# Reading a nanobody interface, one substitution at a time

The target was a transcription regulator from Halobacteria, or possibly one domain of it.

Target sequence: MTTQPTDADTEEKTDAEQKNSDLCNVVGAVEEIGTEWKLITLHNLRDGEKRFNELKRATGASSYTLSRVLDDLEAEGFVDNRKELESPVASYYTLTEKGAGLCPVFEALDDWGANWLE

Starting nanobody (VHH): EVQLVESGGGLVQPGGSLTLSCAASGFTFSDYNMAWYRQAPGKKRELVAGIDDDDAPYYMDSVKGRFTISRDNAKNSVYLQMNSLRAEDTAVYYCAADHVEDKFYDEDVAYWGQGTLVTVSS

Predicted complex (target, then binder):
Amino acid sequence: MTTQPTDADTEEKTDAEQKNSDLCNVVGAVEEIGTEWKLITLHNLRDGEKRFNELKRATGASSYTLSRVLDDLEAEGFVDNRKELESPVASYYTLTEKGAGLCPVFEALDDWGANWLE
Amino acid sequence: EVQLVESGGGLVQPGGSLTLSCAASGFTFSDYNMAWYRQAPGKKRELVAGIDDDDAPYYMDSVKGRFTISRDNAKNSVYLQMNSLRAEDTAVYYCAADHVEDKFYDEDVAYWGQGTLVTVSS
Repeated sequence: MTTQPTDADTEEKTDAEQKNSDLCNVVGAVEEIGTEWKLITLHNLRDGEKRFNELKRATGASSYTLSRVLDDLEAEGFVDNRKELESPVASYYTLTEKGAGLCPVFEALDDWGANWLE
Repeated sequence: EVQLVESGGGLVQPGGSLTLSCAASGFTFSDYNMAWYRQAPGKKRELVAGIDDDDAPYYMDSVKGRFTISRDNAKNSVYLQMNSLRAEDTAVYYCAADHVEDKFYDEDVAYWGQGTLVTVSS
């Protein structure tokens, strides 16, 4: 005599439905990185490490805006921060493995833009 | 050796105005982002307004349109013009500075002033 399993199928379906409702992976990516400032910041880091004020100049953001964007990107695992603690204190940013995984996406967007946005 | 010295606080009626000043010394002023924070009784210190080295201002939502931040690099000073003051603006106001190569922080500020009290009371 075996008792039938509980609602495991329902729970799996609920997990799949949750994943599917979040899922268009493009939509999920846009939800994480799809603000102008996040995209501009990540794009400017694809060439390597940058100091905070270097990113500020490259993005055109104010110091406040860039600080908030970098906090979000760091919390979301896209960038790492290191501080140089000598005088003056300086913050440096690099892409993580997750952030560097966007580099082919930026290449594709650059290529598409070159063909269609002139 | 770094000093940030605030002045201009005081008692004012609702709807009134005050100008806060902060005189800075001990660092190259133009290399620093400047800000005003405030701490009301029983509350955490919060960023009120900031101004970076390019004179780009930031304001918390509740003070937009009423407060104006400005800086004068020739005088090593930052100012907060506070208009249309309300009881909820009562707090100790602190001048703050961070180097332009550091992130503009809410709570991890490199230098603090001593504070100046603003009381808005009927």

The site was mostly helical. Target R51 and K56 offered positive charge, D71 and E74 offered negative charge, and F52, Y64 and the loop residues V89 and A90 provided surfaces to pack against. The binder approached mainly through its CDR2 and CDR3 loops. Numbering is sequential along each chain and follows no antibody scheme.

All structures and effects here were computed, and none was confirmed by experiment. Each round made one substitution in the baseline, meaning the best binder up to that point.

## Round 1: K103Y

In CDR3, K103 lay against target F52, S67 and D71 and formed salt bridges with D71 and E74. Tyrosine brought a large predicted loss. The variant could not be placed confidently, perhaps because a rigid, neutral ring suited this acidic spot poorly.

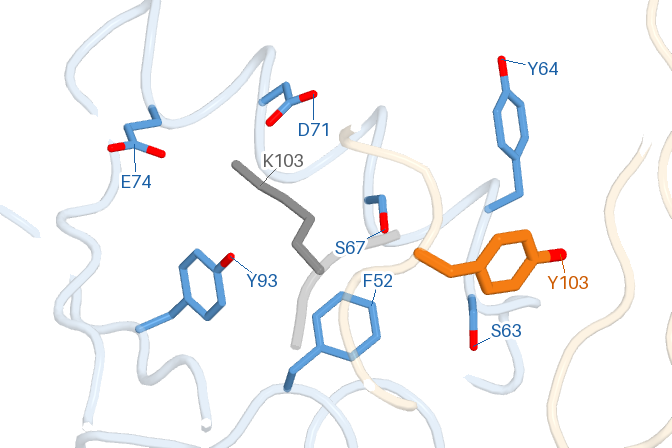
K103Y overlaid on the earlier pose, with the old side chain gray, the new one orange and target residues, including F52, D71 and E74, blue. The close-ups each come from a single predicted structure, whose polar contacts are dashed; the text goes by what most predictions agree on, which may be fewer bonds.

## Round 2: E101R

E101 in CDR3 paired with target R51, touched N53 and A90, and hydrogen-bonded to the backbones of N53 and S91. With arginine, the modelled interaction got much weaker. No reliable pose emerged, and repulsion from target R51 is a likely cause.

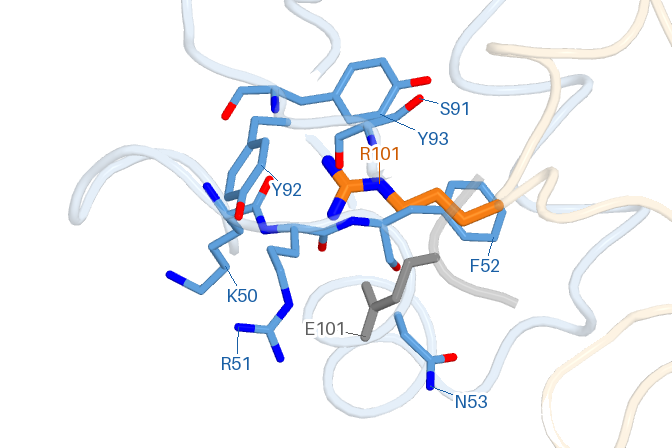
E101R overlaid on the earlier pose, near target R51, N53 and S91.

## Round 3: Y105N

Y105 in CDR3 only grazed target R68. Asparagine was predicted to be harmful. It made no stable contact, and binder E101 lost its hydrogen bond to the target N53 backbone, suggesting an indirect effect on the loop.

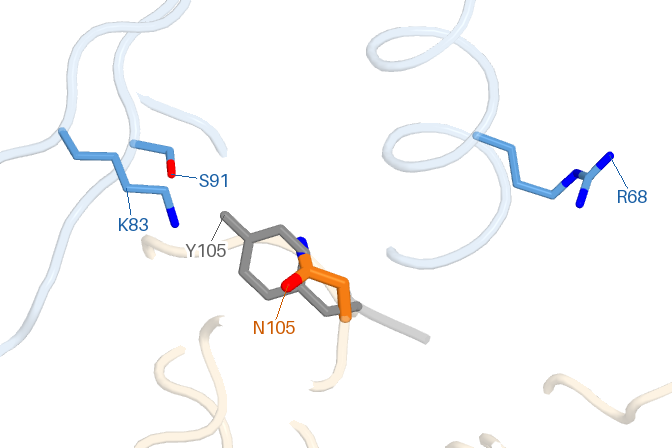
Y105N with target R68, K83 and S91.

## Round 4: E101D

This substitution shortened the acid facing target R51, N53 and A90 by one carbon. The result was a predicted gain, and E101D entered the baseline. Aspartate kept the salt bridge and both backbone hydrogen bonds, while binder V100 took over the packing against target N53. The shorter side chain may have let the loop settle more snugly without sacrificing its charge.

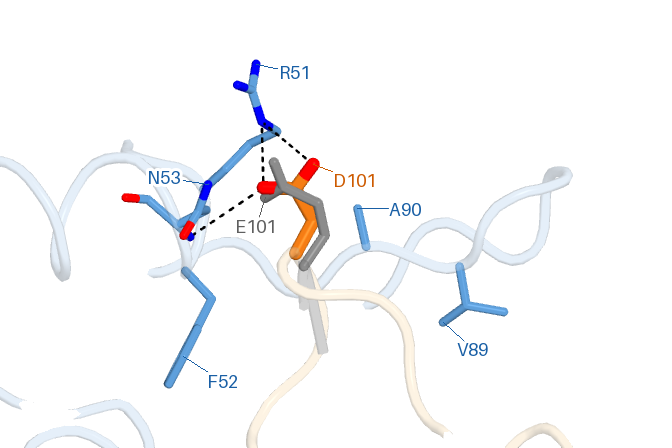
E101D beside target R51, N53 and A90.

## Round 5: D98V

D98 in CDR3 had no lasting contact with the target. Valine was predicted to be helpful and was carried forward.

It made no stable contact either, but the interface shifted. Binder L47 and M60 gained packing against target Y64, and binder Y58 hydrogen-bonded to target S63. Other contacts went, including a salt bridge from binder D106 to target K83. Valine may have reshaped CDR3, though the contacts do not establish a cause.

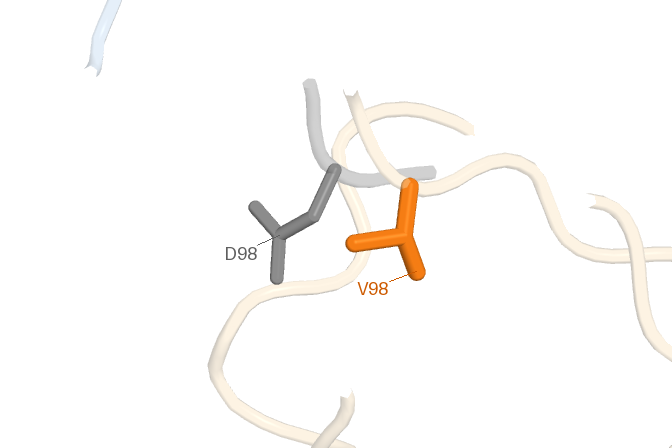
D98V, with no target residue near enough to draw.

## Round 6: D52I

In CDR2, D52 formed a salt bridge with target K56 and hydrogen-bonded to both the side chain and backbone of S63. Isoleucine made the modelled interaction far weaker and left no trustworthy pose. A hydrocarbon side chain can supply none of those polar bonds, which probably explains the loss.

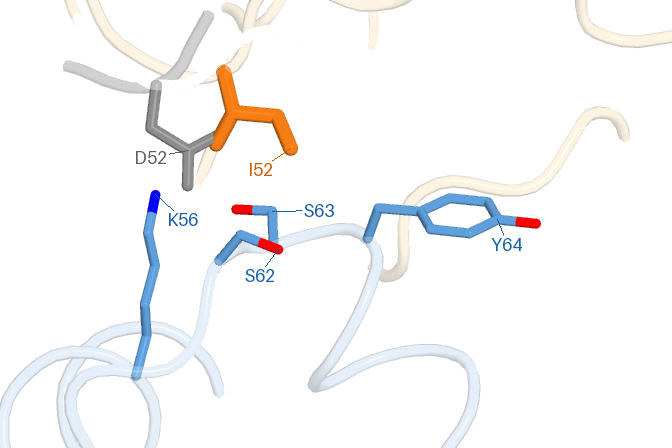
D52I with target K56, S63 and Y64.

## Round 7: H99A

H99 in CDR3 rested on target P88. Trimming it to alanine was predicted to be harmless, and the baseline stayed as it was. Alanine brushed target P88 and V89, while binder D102 picked up packing on V89. The histidine ring apparently contributed little that could not be replaced.

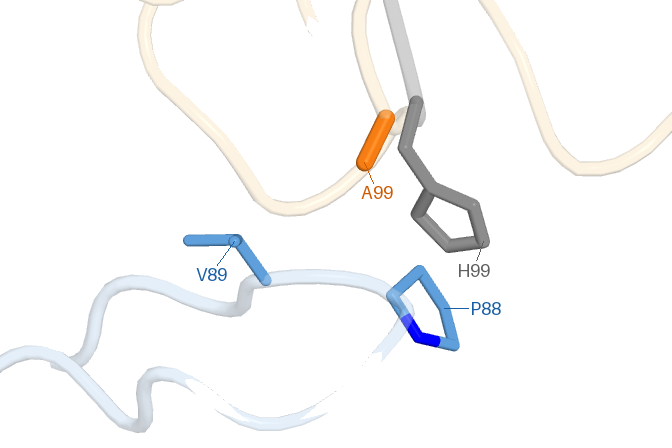
H99A near target P88 and V89.

## Round 8: V100Y

V100 in CDR3 sat against target N53. A large predicted loss followed its replacement by tyrosine. With no confident placement the reason is uncertain, but the ring may have been too big for a space that valine fitted.

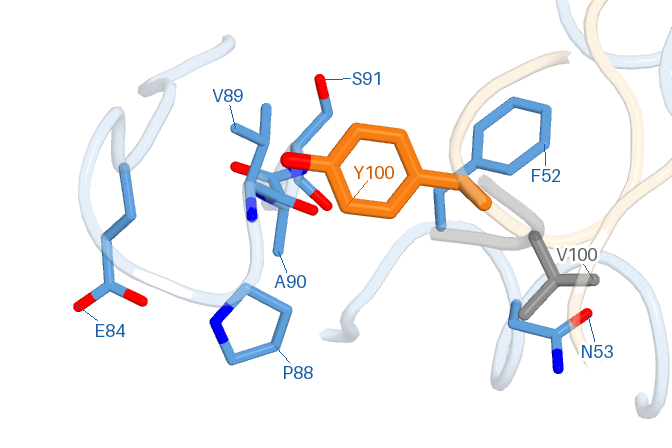
V100Y overlaid on the earlier pose, among target F52, N53, V89 and A90.

## Round 9: D102I

D102 in CDR3 made a salt bridge with target K83. The modelled interaction got stronger with isoleucine, which joined the baseline. It packed against target V89 and A90, and binder K103 regained its salt bridge to target E74. Covering this nonpolar loop was plausibly worth more than the ion pair, since charged groups pay a price for shedding water.

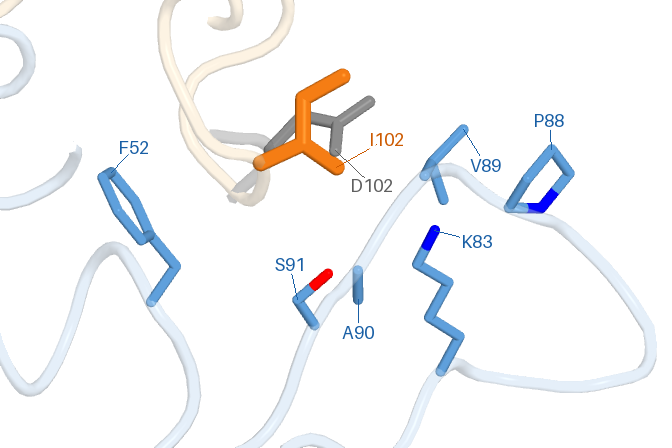
D102I with target K83, V89 and A90.

## Round 10: V100T

V100, still packed against target N53, became the similarly sized threonine. This was predicted to be very harmful. Threonine made only glancing contact with target F52 and N53. Taken with the tyrosine result, that suggests the position needed a side chain both compact and nonpolar.

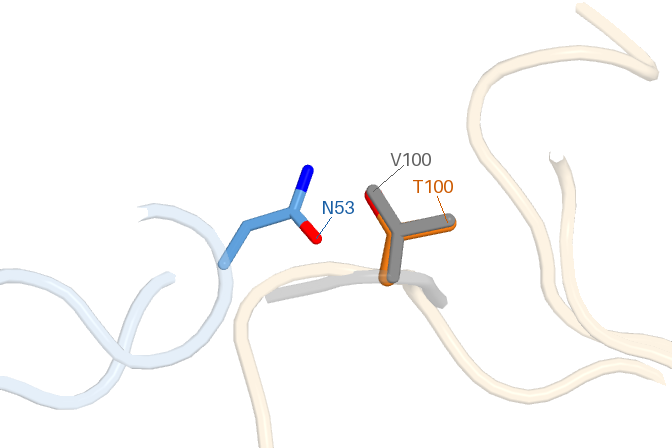
V100T next to target N53.

## Round 11: Y105P

By now, binder Y105 lay across target S67, R68 and D71 and hydrogen-bonded to D71. Proline left the modelled interaction about the same and was not kept. It packed against target Y64, which binder L47 and M60 no longer did. New salt bridges from binder D106 and D108 to target K83 may have offset the losses.

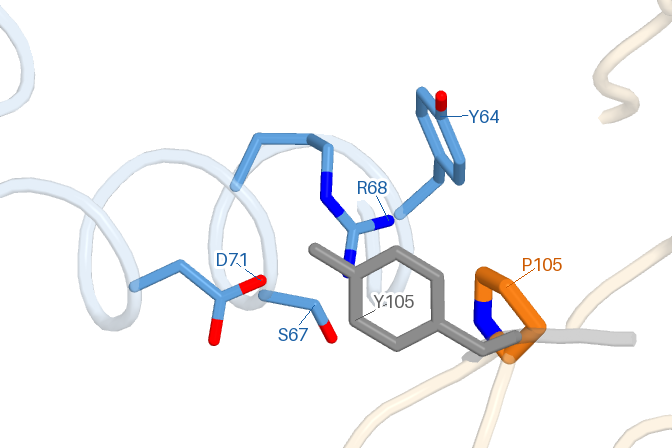
Y105P with target Y64, S67, R68 and D71.

## Round 12: Y58K

Y58 in CDR2 leaned on target S62 and Y64. Lysine produced a steep predicted loss. It still reached Y64, but binder L47 and M60 lost their hold on that ring, and binder F104 lost a backbone hydrogen bond to target R68. The broad aromatic face of Y58 probably supported this patch better than a flexible, charged chain could.

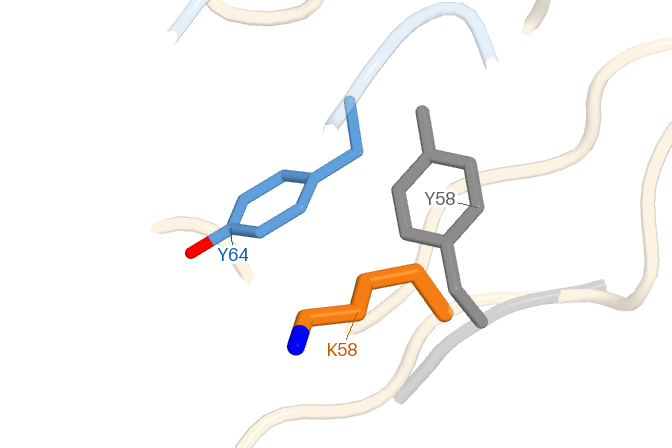
Y58K beside target Y64, with the old binder overlaid on the new pose.

## Round 13: K103E

Binder K103 bridged to target D71 and E74 and touched F52, S67 and Y93. Reversing its charge weakened the modelled interaction. Glutamate stayed against target F52 and Y93, paired with K83, and hydrogen-bonded to N81, S91 and Y93. These new partners apparently did not make up for leaving the two acids, so a longer list of contacts need not mean a better design.

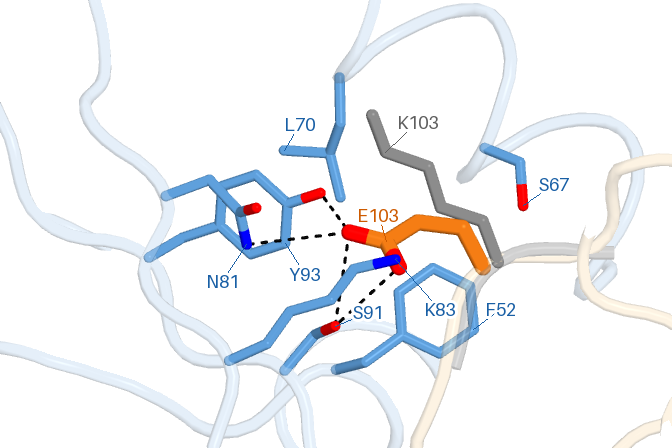
K103E among target F52, N81, K83, S91 and Y93.

## Round 14: K103G

Glycine removed the same lysine side chain, which had reached target D71 and E74. It too gave a predicted loss. G103 only skimmed target F52 and S67, although its neighbours gained contacts. All three replacements gave up the positive charge, and tyrosine's larger loss, on an earlier baseline, may have reflected an added cost of bulk.

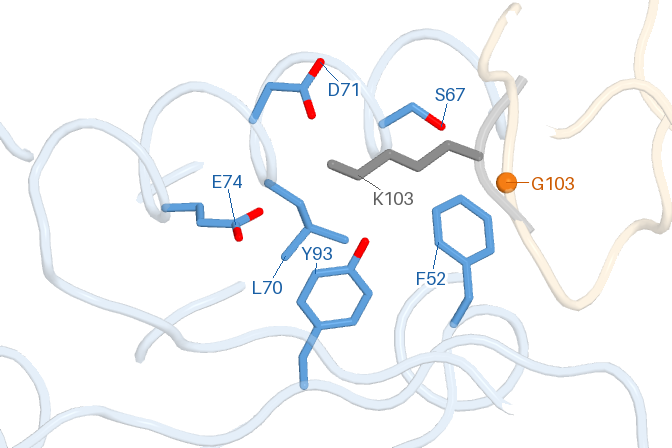
K103G with target F52, S67, D71 and E74.

## Round 15: D52P

Binder D52 held target K56 by a salt bridge and S63 by hydrogen bonds. Proline was predicted to be severely harmful. It scarcely reached S63, and binder D53 also lost its bridge to K56, although binder D55 gained one. As with isoleucine, the likely problem was the missing carboxylate, which had served two target residues at once.

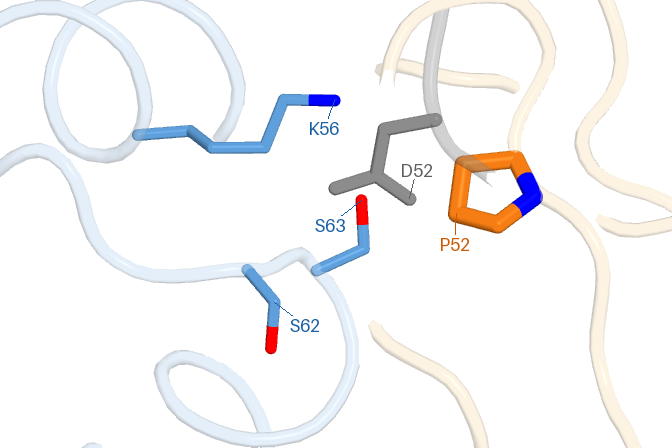
D52P near target K56, S62 and S63.

## Round 16: D53R

D53, the next acid in CDR2, also paired with target K56. With arginine there, the modelled interaction became far weaker. The new side chain had only a faint contact with target N53. Trading an attraction for a like charge near K56 probably drove the loss.

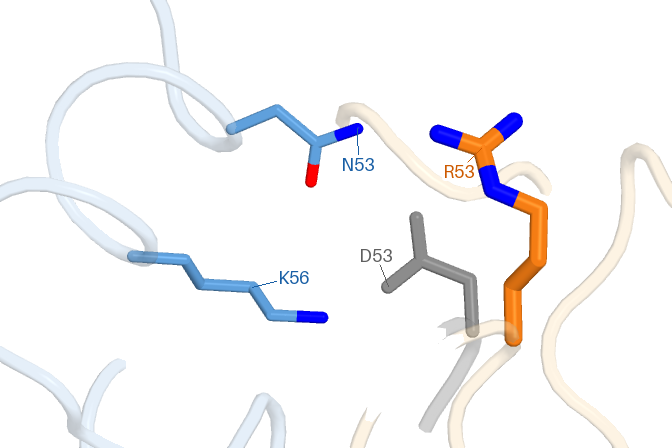
D53R with target N53 and K56.

## Round 17: F104I

F104 in CDR3 rested on target S63, and its backbone hydrogen-bonded to S67 and R68. Isoleucine was predicted to be neutral, so phenylalanine stayed. I104 packed against target S63 and Y64 and kept the bond to S67. Another sizeable hydrophobic side chain could apparently do the ring's job.

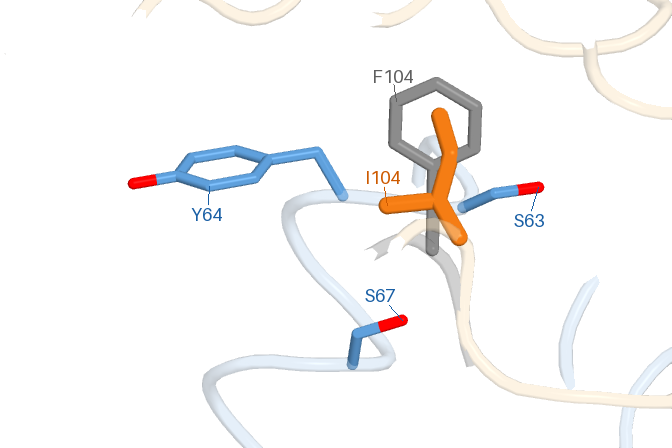
F104I against target S63, Y64 and S67.

## Round 18: Y105Q

Glutamine replaced the binder tyrosine lying along target S67, R68 and D71. There was no clear predicted gain or loss, and the baseline held. Q105 made only light contact with R68 and D71, while binder F104 gained packing on target Y64 and binder D108 paired with target K83. The ring seemed dispensable here, so the earlier asparagine loss may have been specific to that residue or that baseline.

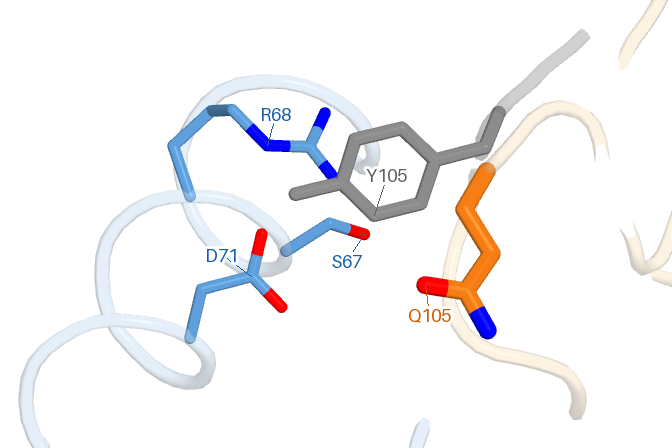
Y105Q beside target S67, R68 and D71.

## What this target wants from a binder

The best design was D98V+E101D+D102I, with a confidently modelled interface and a large predicted gain over the start.

Final sequence: EVQLVESGGGLVQPGGSLTLSCAASGFTFSDYNMAWYRQAPGKKRELVAGIDDDDAPYYMDSVKGRFTISRDNAKNSVYLQMNSLRAEDTAVYYCAAVHVDIKFYDEDVAYWGQGTLVTVSS

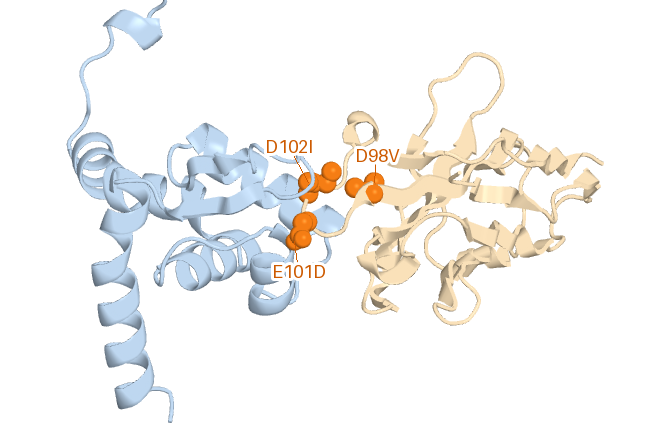
The final complex, with the target pale blue, the binder pale orange and the side chains of D98V+E101D+D102I as orange spheres.

The predictions favored matched charges at three places: aspartates at binder 52 and 53 facing target K56, a short acid at binder 101 facing target R51, and lysine at binder 103 reaching target D71 and E74. Around these they favored close packing, with binder Y58 on target Y64, a compact valine at binder 100 on target N53, and isoleucine at binder 102 on target V89 and A90. Valine was also preferred to aspartate at binder 98, despite making no steady contact.

Binder positions 99, 104 and 105 were more forgiving, apart from asparagine at 105 in the starting design. The changes to avoid, by these predictions, were removing or reversing the matched charges, putting lysine at 58, and adding bulk or polarity at 100.